A phenylalanine with glycines nearby and lysines around it marks the binding site on the helical surface of the target, cytochrome c' from Rhodocyclus tenuis. The binder is an antibody Fv. All structures and binding effects here are computed, and none has been measured.

Target sequence: EPAKSEDLIKWRQSAYQVLHWNMDRLKANIDSPQYNKDDGIKAANTIAAIANSGMGSLFAAGTETGKGWHPTSVKPAFFTDGKKVGEVAVAFNKEANELAKVAATGDAAAVKAQFGKVGQTCKACHDDFRRKD

Starting design: VH: QVQLVQSGAEVKKPGASVKVSCKAFGYGLTSLSLHWVRQAPGQGLEWVGWIEWTFRATNYAQKFQGRVTMTRDTSISTAYMELSRLRSDDTAVYYCAREEYFVFAFEIWGQGTMVTVSS VL: DIQMTQSPSSVSASVGDRVTIACRASESGPILINWYQQRPGKAPQLLIYANSKLDSGVPSRFSGSGSGTDFTLTINSLQPEDFATYYCQQHFSGPETFGGGTKLEIK

In silico complex, binder last:
């Protein structure tokens, strides 16, 4: 039996919470006086794993409205503008995977630069597809 | 939406201290760094420092080392900046500001707190 | 510390004009520049991030460009609400630093 709309919304909200936590964790590491390479690798790899996880399947028809852990805040355009959504998703996936490669080097300045590029893709998606109110 | 609300205006004498608060409203507040920026009357913006939320690490502009302390209380989502041994040239509006989307930009600003230092 | 030198310090212009504001960093490196608009009596507001990306809701007449040490903010076809003070900022390397500001005044 297909997953319920509520479950799909819960799962995508949960995945984005873990994604956000790892972005926070990596940002704090980058901003600290002493960059921790091992923690950087863990966070970057988790971000890339979520990017590669096939999250698009959690945005099925019937999930444009409704509630998971809280009401969905995705704009209707996310479900109708497939070209733009695809472009944003590809950009995020590209930069997240590059972040994991850069994190493996332990070069804190390079990690910061690549982290910023991932951040730009996050903001671009939210600006286009997240309700502000 | 995320908002930063600061404590009210303060008038202080030289040599005193001031503690400005910045309360965050909205979700996701406990994991973001908070910056303090000041602006003297008719002047530009001057970065004072920041506090990293998770580890409470701080980084202060050299000019303020030894006179500024930044702290936070996660239970009430509030950050504080305390500036001691005040001088007349510390008269300024003090802003708290934070990043929202990991782009290294200050997207959210408090309304500012005027601190006046006069004899 | 990276110093941000902003020029000019003030500009007089008319509605409809094109204005360009420059910001120069004292060192090169992977520097990303933000631009803020501050209207009198208000907190600054983010205009442009990452050299050239418009913040949500910012009109397309604003644009940012530059790399290395030289960055610009351009306003095409000035509107009455654009008369304000503009600041560049780097957040990438060392302590955060702002340019000295450019006050854009009506001619």
């Amino acid at each position: 039996e297909p997953a319920k709309s509520e479950d799909l919304i819960k799962w995508r909200q949960s995945a984005y919470q873990v994604l956000h936590w790892n972005m926070d964790r990596l940002k704090a590491n980058i901003d600290s006086p002493q960059y921790n390479k091992d923690d950087g690798i863990k966070a970057a790899n988790t971000i890339a794993a979520i990017a590669n996880s096939g999250m698009g399947s959690l945005f099925a028809a019937g999930t444009e409205t409704g509630k998971g852990w809280h009401p969905t805040s995705v704009k209707p355009a996310f479900f109708t503008d497939g070209k733009k959504v695809g472009e944003v998703a590809v950009a995020f996936n590209k930069e997240a995977n590059e972040l994991a490669k850069v994190a493996a080097t332990g070069d804190a300045a390079a990690v910061k630069a690549q982290f910023g590029k991932v951040g730009q893709t996050c903001k671009a998606c939210h600006d286009d597809f997240r309700r502000k109110d | 939406q995320v908002q930063l609300v600061q404590s009210g205006a303060e008038v202080k004498k030289p040599g005193a201290s001031v503690k400005v608060s910045c309360k965050a409203f909205g979700y996701g507040l406990t994991s973001l760094s908070l910056h303090w920026v000041r602006q003297a009357p008719g002047q530009g913006l001057e970065w004072v420092g920041w506090i990293e939320w998770t580890f409470r690490a701080t980084n202060y502009a050299q000019k303020f080392q030894g006179r500024v302390t930044m702290t936070r209380d996660t239970s009430i989502s509030t950050a504080y900046m305390e500036l001691s041994r005040l001088r007349s040239d510390d008269t300024a509006v003090y802003y708290c500001a934070r990043e929202e989307y990991f782009v290294f930009a200050f997207e959210i600003w408090g309304q500012g707190t005027m601190v006046t230092v006069s004899s | 510390d990276i110093q941000m030198t902003q020029s000019p310090s003030s500009v007089s212009a008319s509605v409809g004009d094109r204005v360009t504001i420059a910001c120069r960093a004292s060192e090169s490196g992977p520097i990303l520049i933000n631009w803020y608009q501050q209207r009198p009596g208000k907190a600054p507001q983010l205009l442009i991030y990452a050299n050239s990306k418009l913040d949500s809701g910012v009109p397309s007449r604003f644009s940012g460009s530059g790399s290395g040490t030289d960055f610009t903010l351009t306003i095409n076809s000035l509107q009455p609400e654009d008369f304000a003070t503009y600041y560049c900022q780097q957040h990438f390397s060392g302590p955060e630093t702002f340019g000295g500001g450019t006050k854009l005044e009506i001619k």

Binder residues carry HC for the heavy chain or LC for the light chain, and unprefixed residues belong to the target. Numbering runs sequentially along each chain and follows no antibody scheme. The baseline is the best design so far, initially the starting one.

Trial 1, HC Val103Gln/LC Asp55Tyr, is computed to be strongly unfavorable. In the baseline, HC Val103 of CDR-H3 rests against Gly119, Gln120 and Lys123, and LC Asp55 of CDR-L2 forms a salt bridge with Lys123. The variant cannot be placed reliably on the target, so its contacts are unknown and neither mutation can be singled out.

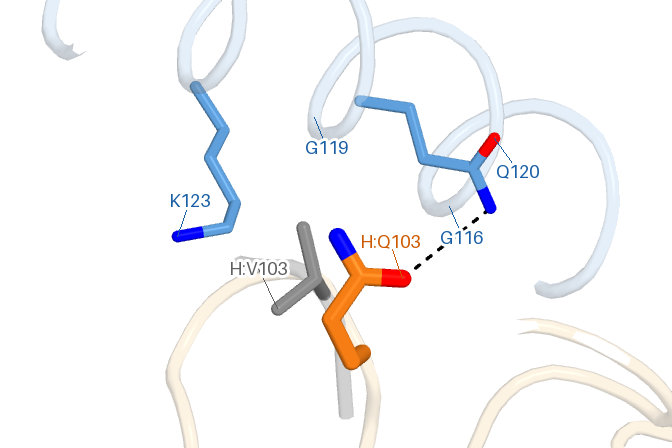
HC Val103Gln beside Gly119, Gln120 and Lys123, with the old side chain gray, the new one orange and target residues blue. In every panel, a dashed line is a polar contact in that particular model; the text goes by what most predictions agree on, which may be fewer bonds.

Trial 2 combines HC Tyr101Lys/LC His91Tyr and is also computed to be very unfavorable. HC Tyr101 of CDR-H3 lies against Lys123 and His126, while the backbone of LC His91 in CDR-L3 hydrogen-bonds to Lys112. A new lysine might be repelled by this basic patch, but no dependable complex emerges to check that idea.

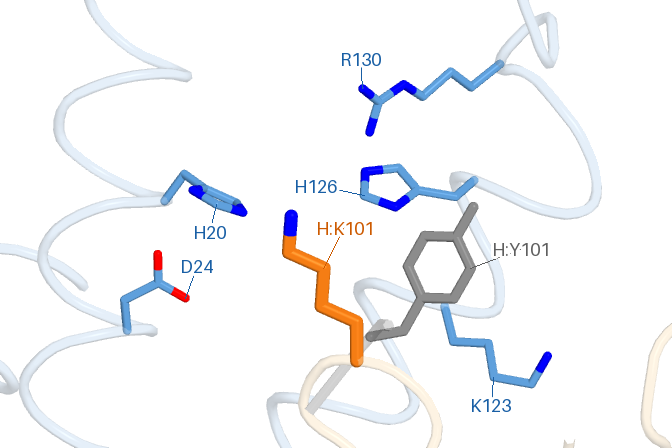
HC Tyr101Lys with Lys123, His126 and Arg130.

In trial 3, HC Leu29Phe is computed to be neutral and is not kept. Neither side chain at this CDR-H1 position makes lasting contact with the target, which probably explains the indifference.

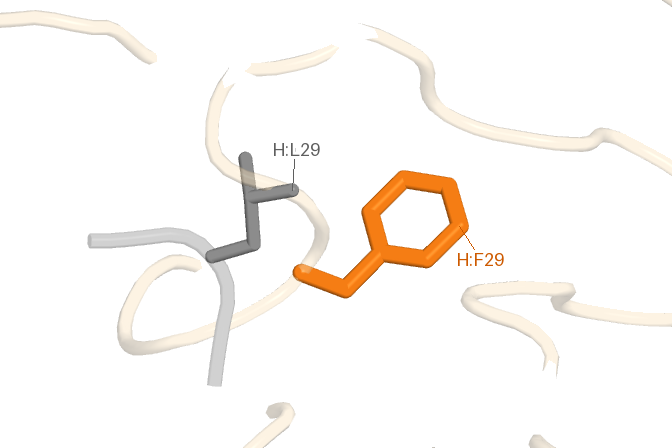
HC Leu29Phe, with no target residue near enough to draw.

Trial 4, LC Leu32Tyr, is computed to be favorable and becomes the baseline. The CDR-L1 leucine only grazes Gln120, whereas the tyrosine lies against Gly116 and hydrogen-bonds to the backbone of Ala113. Glycine leaves the helix backbone exposed, and a flat ring seems well suited to covering it.

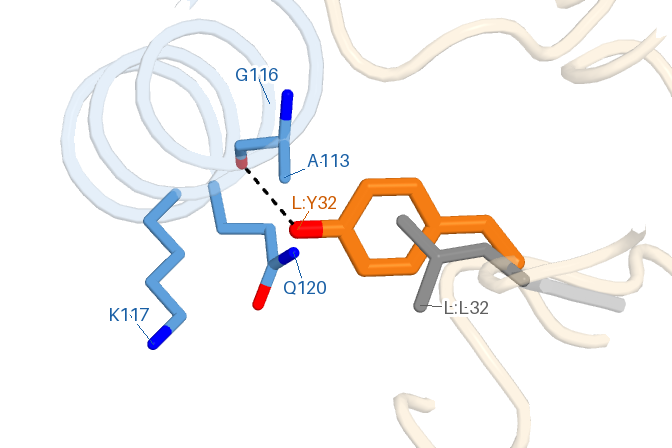
LC Leu32Tyr with Ala113, Gly116 and Gln120.

HC Phe102Tyr, in trial 5, is computed to be favorable and is carried forward. The CDR-H3 phenylalanine sits among His20, Met23, Asp24, Lys27 and Phe115. Tyrosine still packs against Met23, Asp24 and Phe115 and adds hydrogen bonds to His20 and Asp24. The gain likely comes from a hydroxyl that satisfies the polar rim while the ring stays on the nonpolar floor.

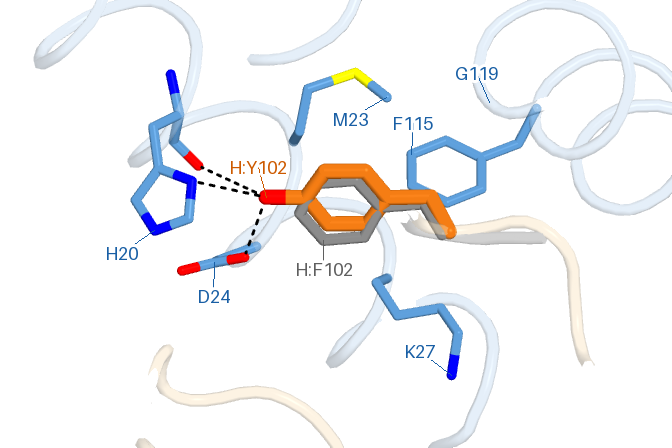
HC Phe102Tyr among His20, Met23, Asp24 and Phe115.

Trial 6 makes two CDR-H3 mutations, HC Tyr101Glu/HC Phe104Trp, and the pair is computed to be favorable, so both enter the baseline. The glutamate keeps the tyrosine's contacts with Lys123 and His126, adding a hydrogen bond to His126 and a salt bridge to Arg130. The tryptophan, like the phenylalanine, fits against Lys27, Lys112, Phe115 and Gly116, and its ring NH can also donate the new hydrogen bond to Asp31. Elsewhere, HC Glu99 no longer sits near the like-charged Asp31. Either mutation could account for the gain.

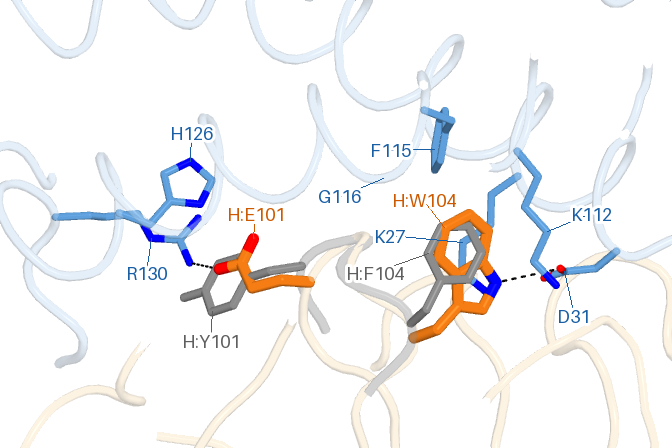
HC Tyr101Glu/HC Phe104Trp with Asp31, Phe115, His126 and Arg130.

Trial 7, LC Tyr32Asn, is computed to be probably unfavorable, and the tyrosine stays. Asparagine gives up the Ala113 hydrogen bond and the Gly116 contact and merely brushes Gln120. It appears too short to replace the ring, despite being polar.

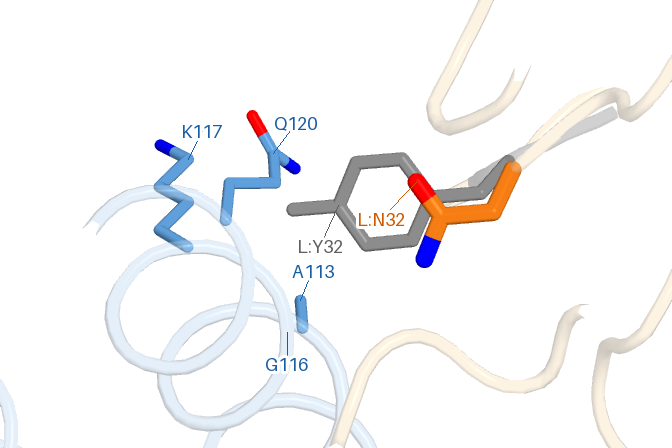
LC Tyr32Asn with Ala113, Gly116 and Gln120.

For trial 8, LC Phe92Tyr is computed to make no real difference, leaving the baseline unchanged. The CDR-L3 phenylalanine leans on Lys112, while the tyrosine hardly reaches it. Unlike the hydroxyl added in trial 5, this one finds no partner on the target.

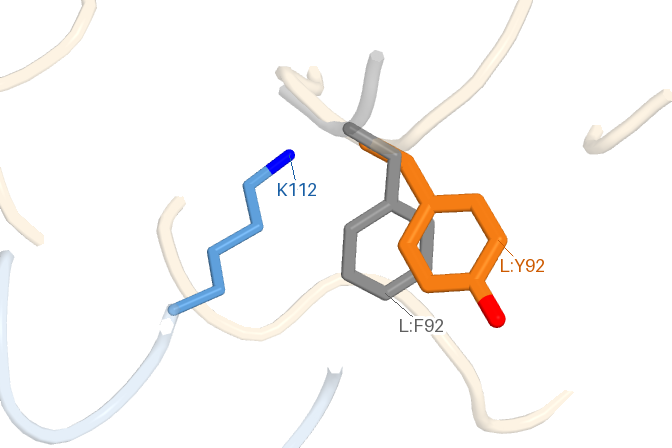
LC Phe92Tyr next to Lys112.

LC His91Gln, in trial 9, is likewise computed to be neutral and is set aside. In this baseline the histidine only skims Lys112, and glutamine does the same, suggesting that neither side chain contributes much.

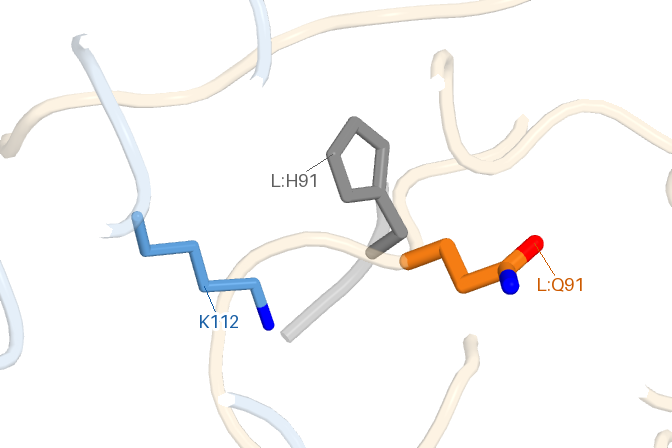
LC His91Gln next to Lys112.

Trial 10, HC Glu101Asn, is computed to be on a par with the baseline, which keeps its glutamate. Asparagine retains the Lys123 contact and the His126 hydrogen bond but loses the salt bridge to Arg130. That bridge therefore looks dispensable, although a new hydrogen bond from HC Tyr27 to Arg130 may compensate.

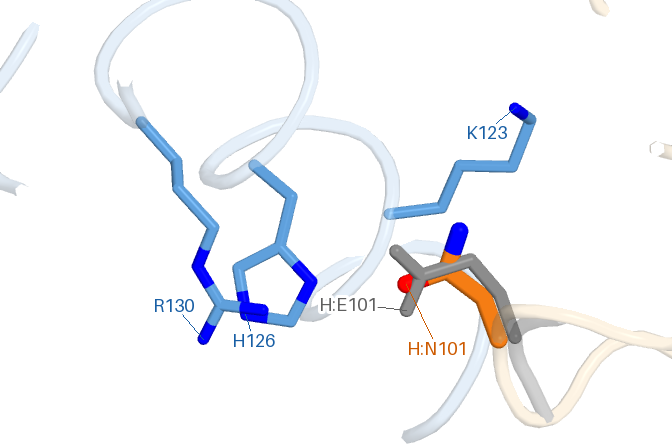
HC Glu101Asn with Lys123, His126 and Arg130.

In trial 11, HC Val103Thr/LC Tyr32Trp is computed to be neutral overall and is not adopted. Threonine loosens the valine's contacts with Gly119 and Gln120. Tryptophan loses the Ala113 hydrogen bond but spreads over Lys112, Ala113 and Gly116. Aromatic coverage may matter more there than the bond itself, though the two mutations could be offsetting each other.

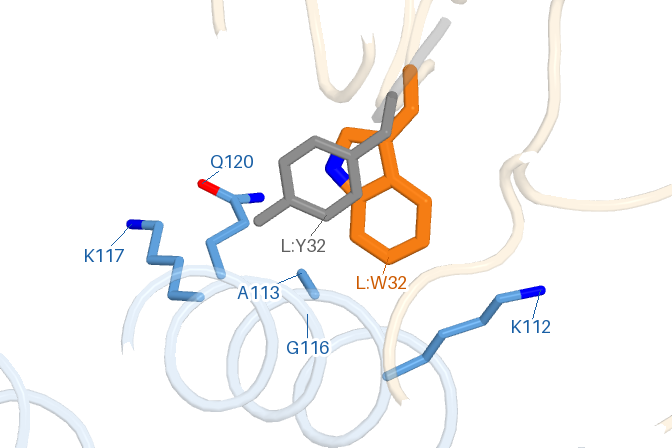
LC Tyr32Trp with Lys112, Ala113 and Gly116.

Trial 12 pairs HC Glu101His/HC Val103Leu, which is computed to be unfavorable. Histidine keeps the His126 hydrogen bond and reaches Cys122 but has no salt bridge to Arg130. Leucine adds Lys123 to the valine's contacts, and elsewhere HC Glu52 comes near the like-charged Asp24. Since trial 10 tolerates losing the bridge, added bulk against the helix is a plausible cause, but neither mutation is isolated.

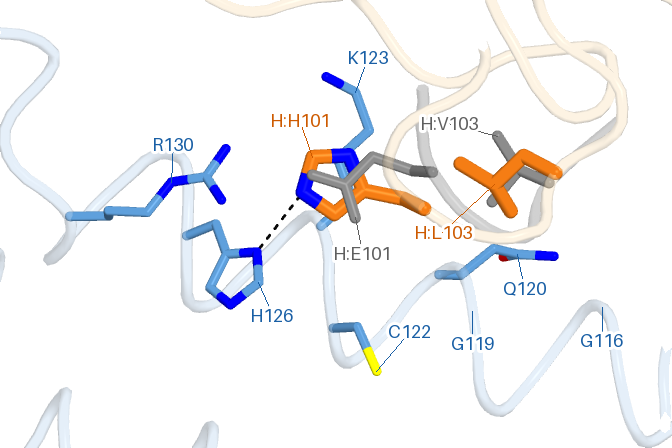
HC Glu101His/HC Val103Leu with Gly119, Cys122, Lys123, His126 and Arg130.

HC Trp104Gln, in trial 13, is computed to be unfavorable by a wide margin. The tryptophan's packing and its hydrogen bond to Asp31 give way to glancing contacts with Ile30, Lys112, Phe115 and Gly116. Glutamine can also donate hydrogen bonds, so what it most likely lacks is the size and flat surface needed to fill the space between the helices.

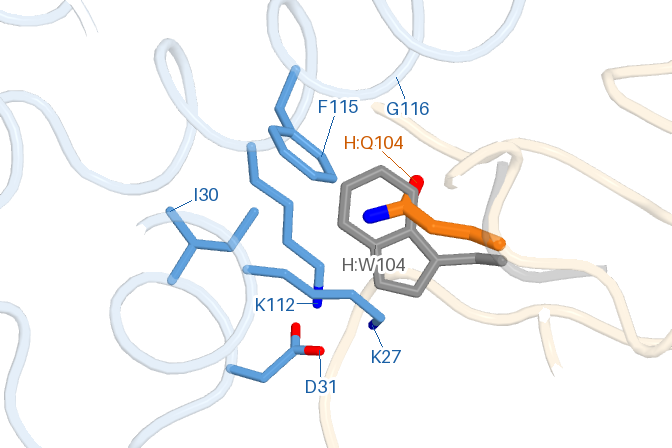
HC Trp104Gln with Lys27, Asp31, Lys112 and Phe115.

Trial 14, HC Val103His/LC Tyr49Gln, is computed to be strongly unfavorable. It replaces both the valine over Gly119 and Gln120 and a framework tyrosine that lies along Lys123. No trustworthy bound structure results. Crowding of the helix and loss of the ring are both possible causes.

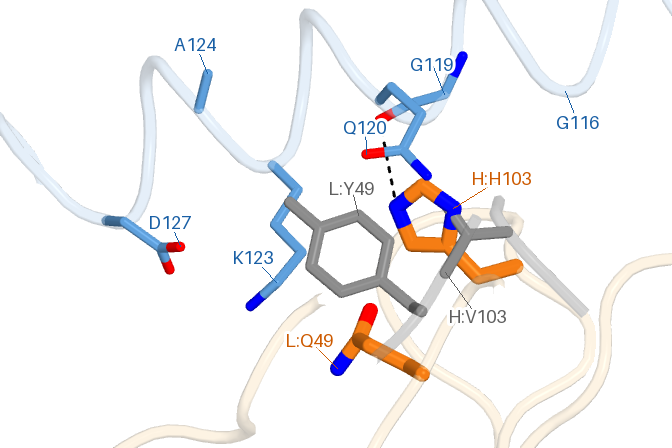
HC Val103His/LC Tyr49Gln with Gly119, Gln120 and Lys123.

In trial 15, LC Ala50Ser is computed to be neutral, so alanine remains. Serine preserves this CDR-L2 contact with Gln120 and adds a hydrogen bond to it, while LC Tyr32 slips off Gly116. A bond that water could equally supply may be worth little.

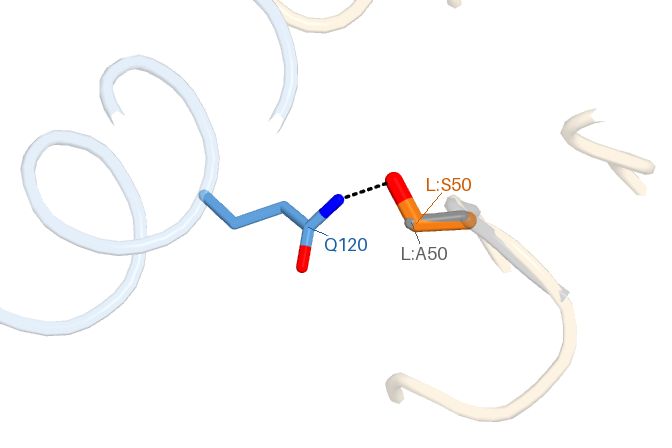
LC Ala50Ser next to Gln120.

Trial 16, LC Asp55Gln, is computed to have little effect and is not retained. Aspartate pairs with Lys123 but also lies near the negative Asp127. Glutamine hydrogen-bonds to Lys123 without a charge, so the lost attraction and the relieved repulsion may roughly cancel.

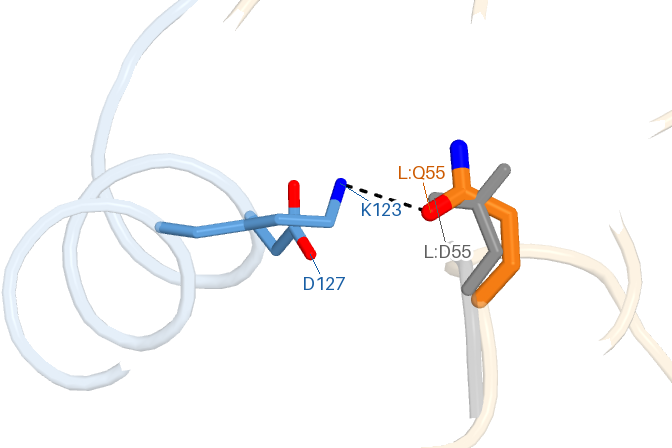
LC Asp55Gln with Lys123 and Asp127.

Trial 17, LC Asp55Glu, is computed to be slightly favorable and becomes the baseline. Glutamate has the same salt bridge to Lys123 and the same proximity to Asp127. Its longer reach might ease the geometry, but the contacts do not explain the small gain.

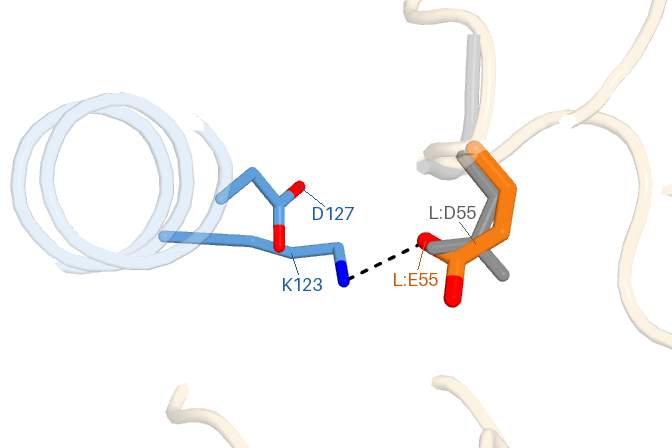
LC Asp55Glu with Lys123 and Asp127.

The best design overall carries HC Tyr101Glu/HC Phe102Tyr/HC Phe104Trp/LC Leu32Tyr/LC Asp55Glu. It is computed to be far more favorable than the start, and its interface is predicted with confidence.

Final design: VH: QVQLVQSGAEVKKPGASVKVSCKAFGYGLTSLSLHWVRQAPGQGLEWVGWIEWTFRATNYAQKFQGRVTMTRDTSISTAYMELSRLRSDDTAVYYCAREEEYVWAFEIWGQGTMVTVSS VL: DIQMTQSPSSVSASVGDRVTIACRASESGPIYINWYQQRPGKAPQLLIYANSKLESGVPSRFSGSGSGTDFTLTINSLQPEDFATYYCQQHFSGPETFGGGTKLEIK

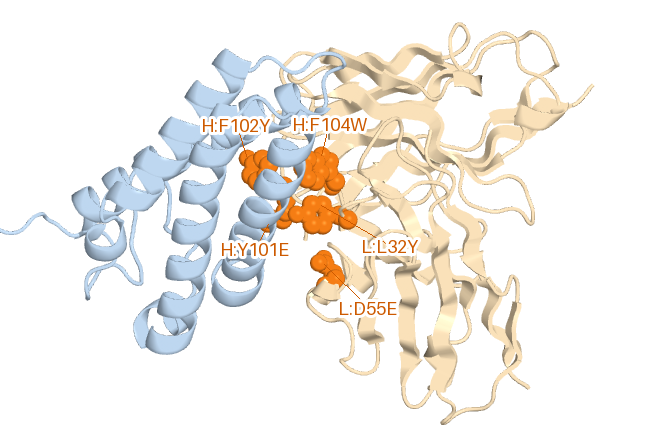
The whole final complex, with the target pale blue, the binder pale orange and side chains that differ from the start as orange spheres.

Against this target, the predictions favor aromatic side chains that cover the helices and also reach a hydrogen-bond partner. HC Trp104 lies over Phe115 and Gly116 and bonds to Asp31, HC Tyr102 lies over Met23 and bonds to His20 and Asp24, and LC Tyr32 covers Gly116 and bonds to the Ala113 backbone. Beside them, HC position 101 accepts glutamate or asparagine facing His126, and HC position 103 seems to suit a compact residue such as valine. Lys123 is held by HC Glu107, LC Tyr49 and LC position 55, where glutamate has a slight predicted edge.

The predictions argue against trading the ring for a smaller amide at HC position 104, and probably at LC position 32. They also counsel caution over larger residues at HC position 103 and lysine at HC position 101, though these appear only in paired mutations. Conservative changes at LC positions 50, 91 and 92 are expected to do little for binding.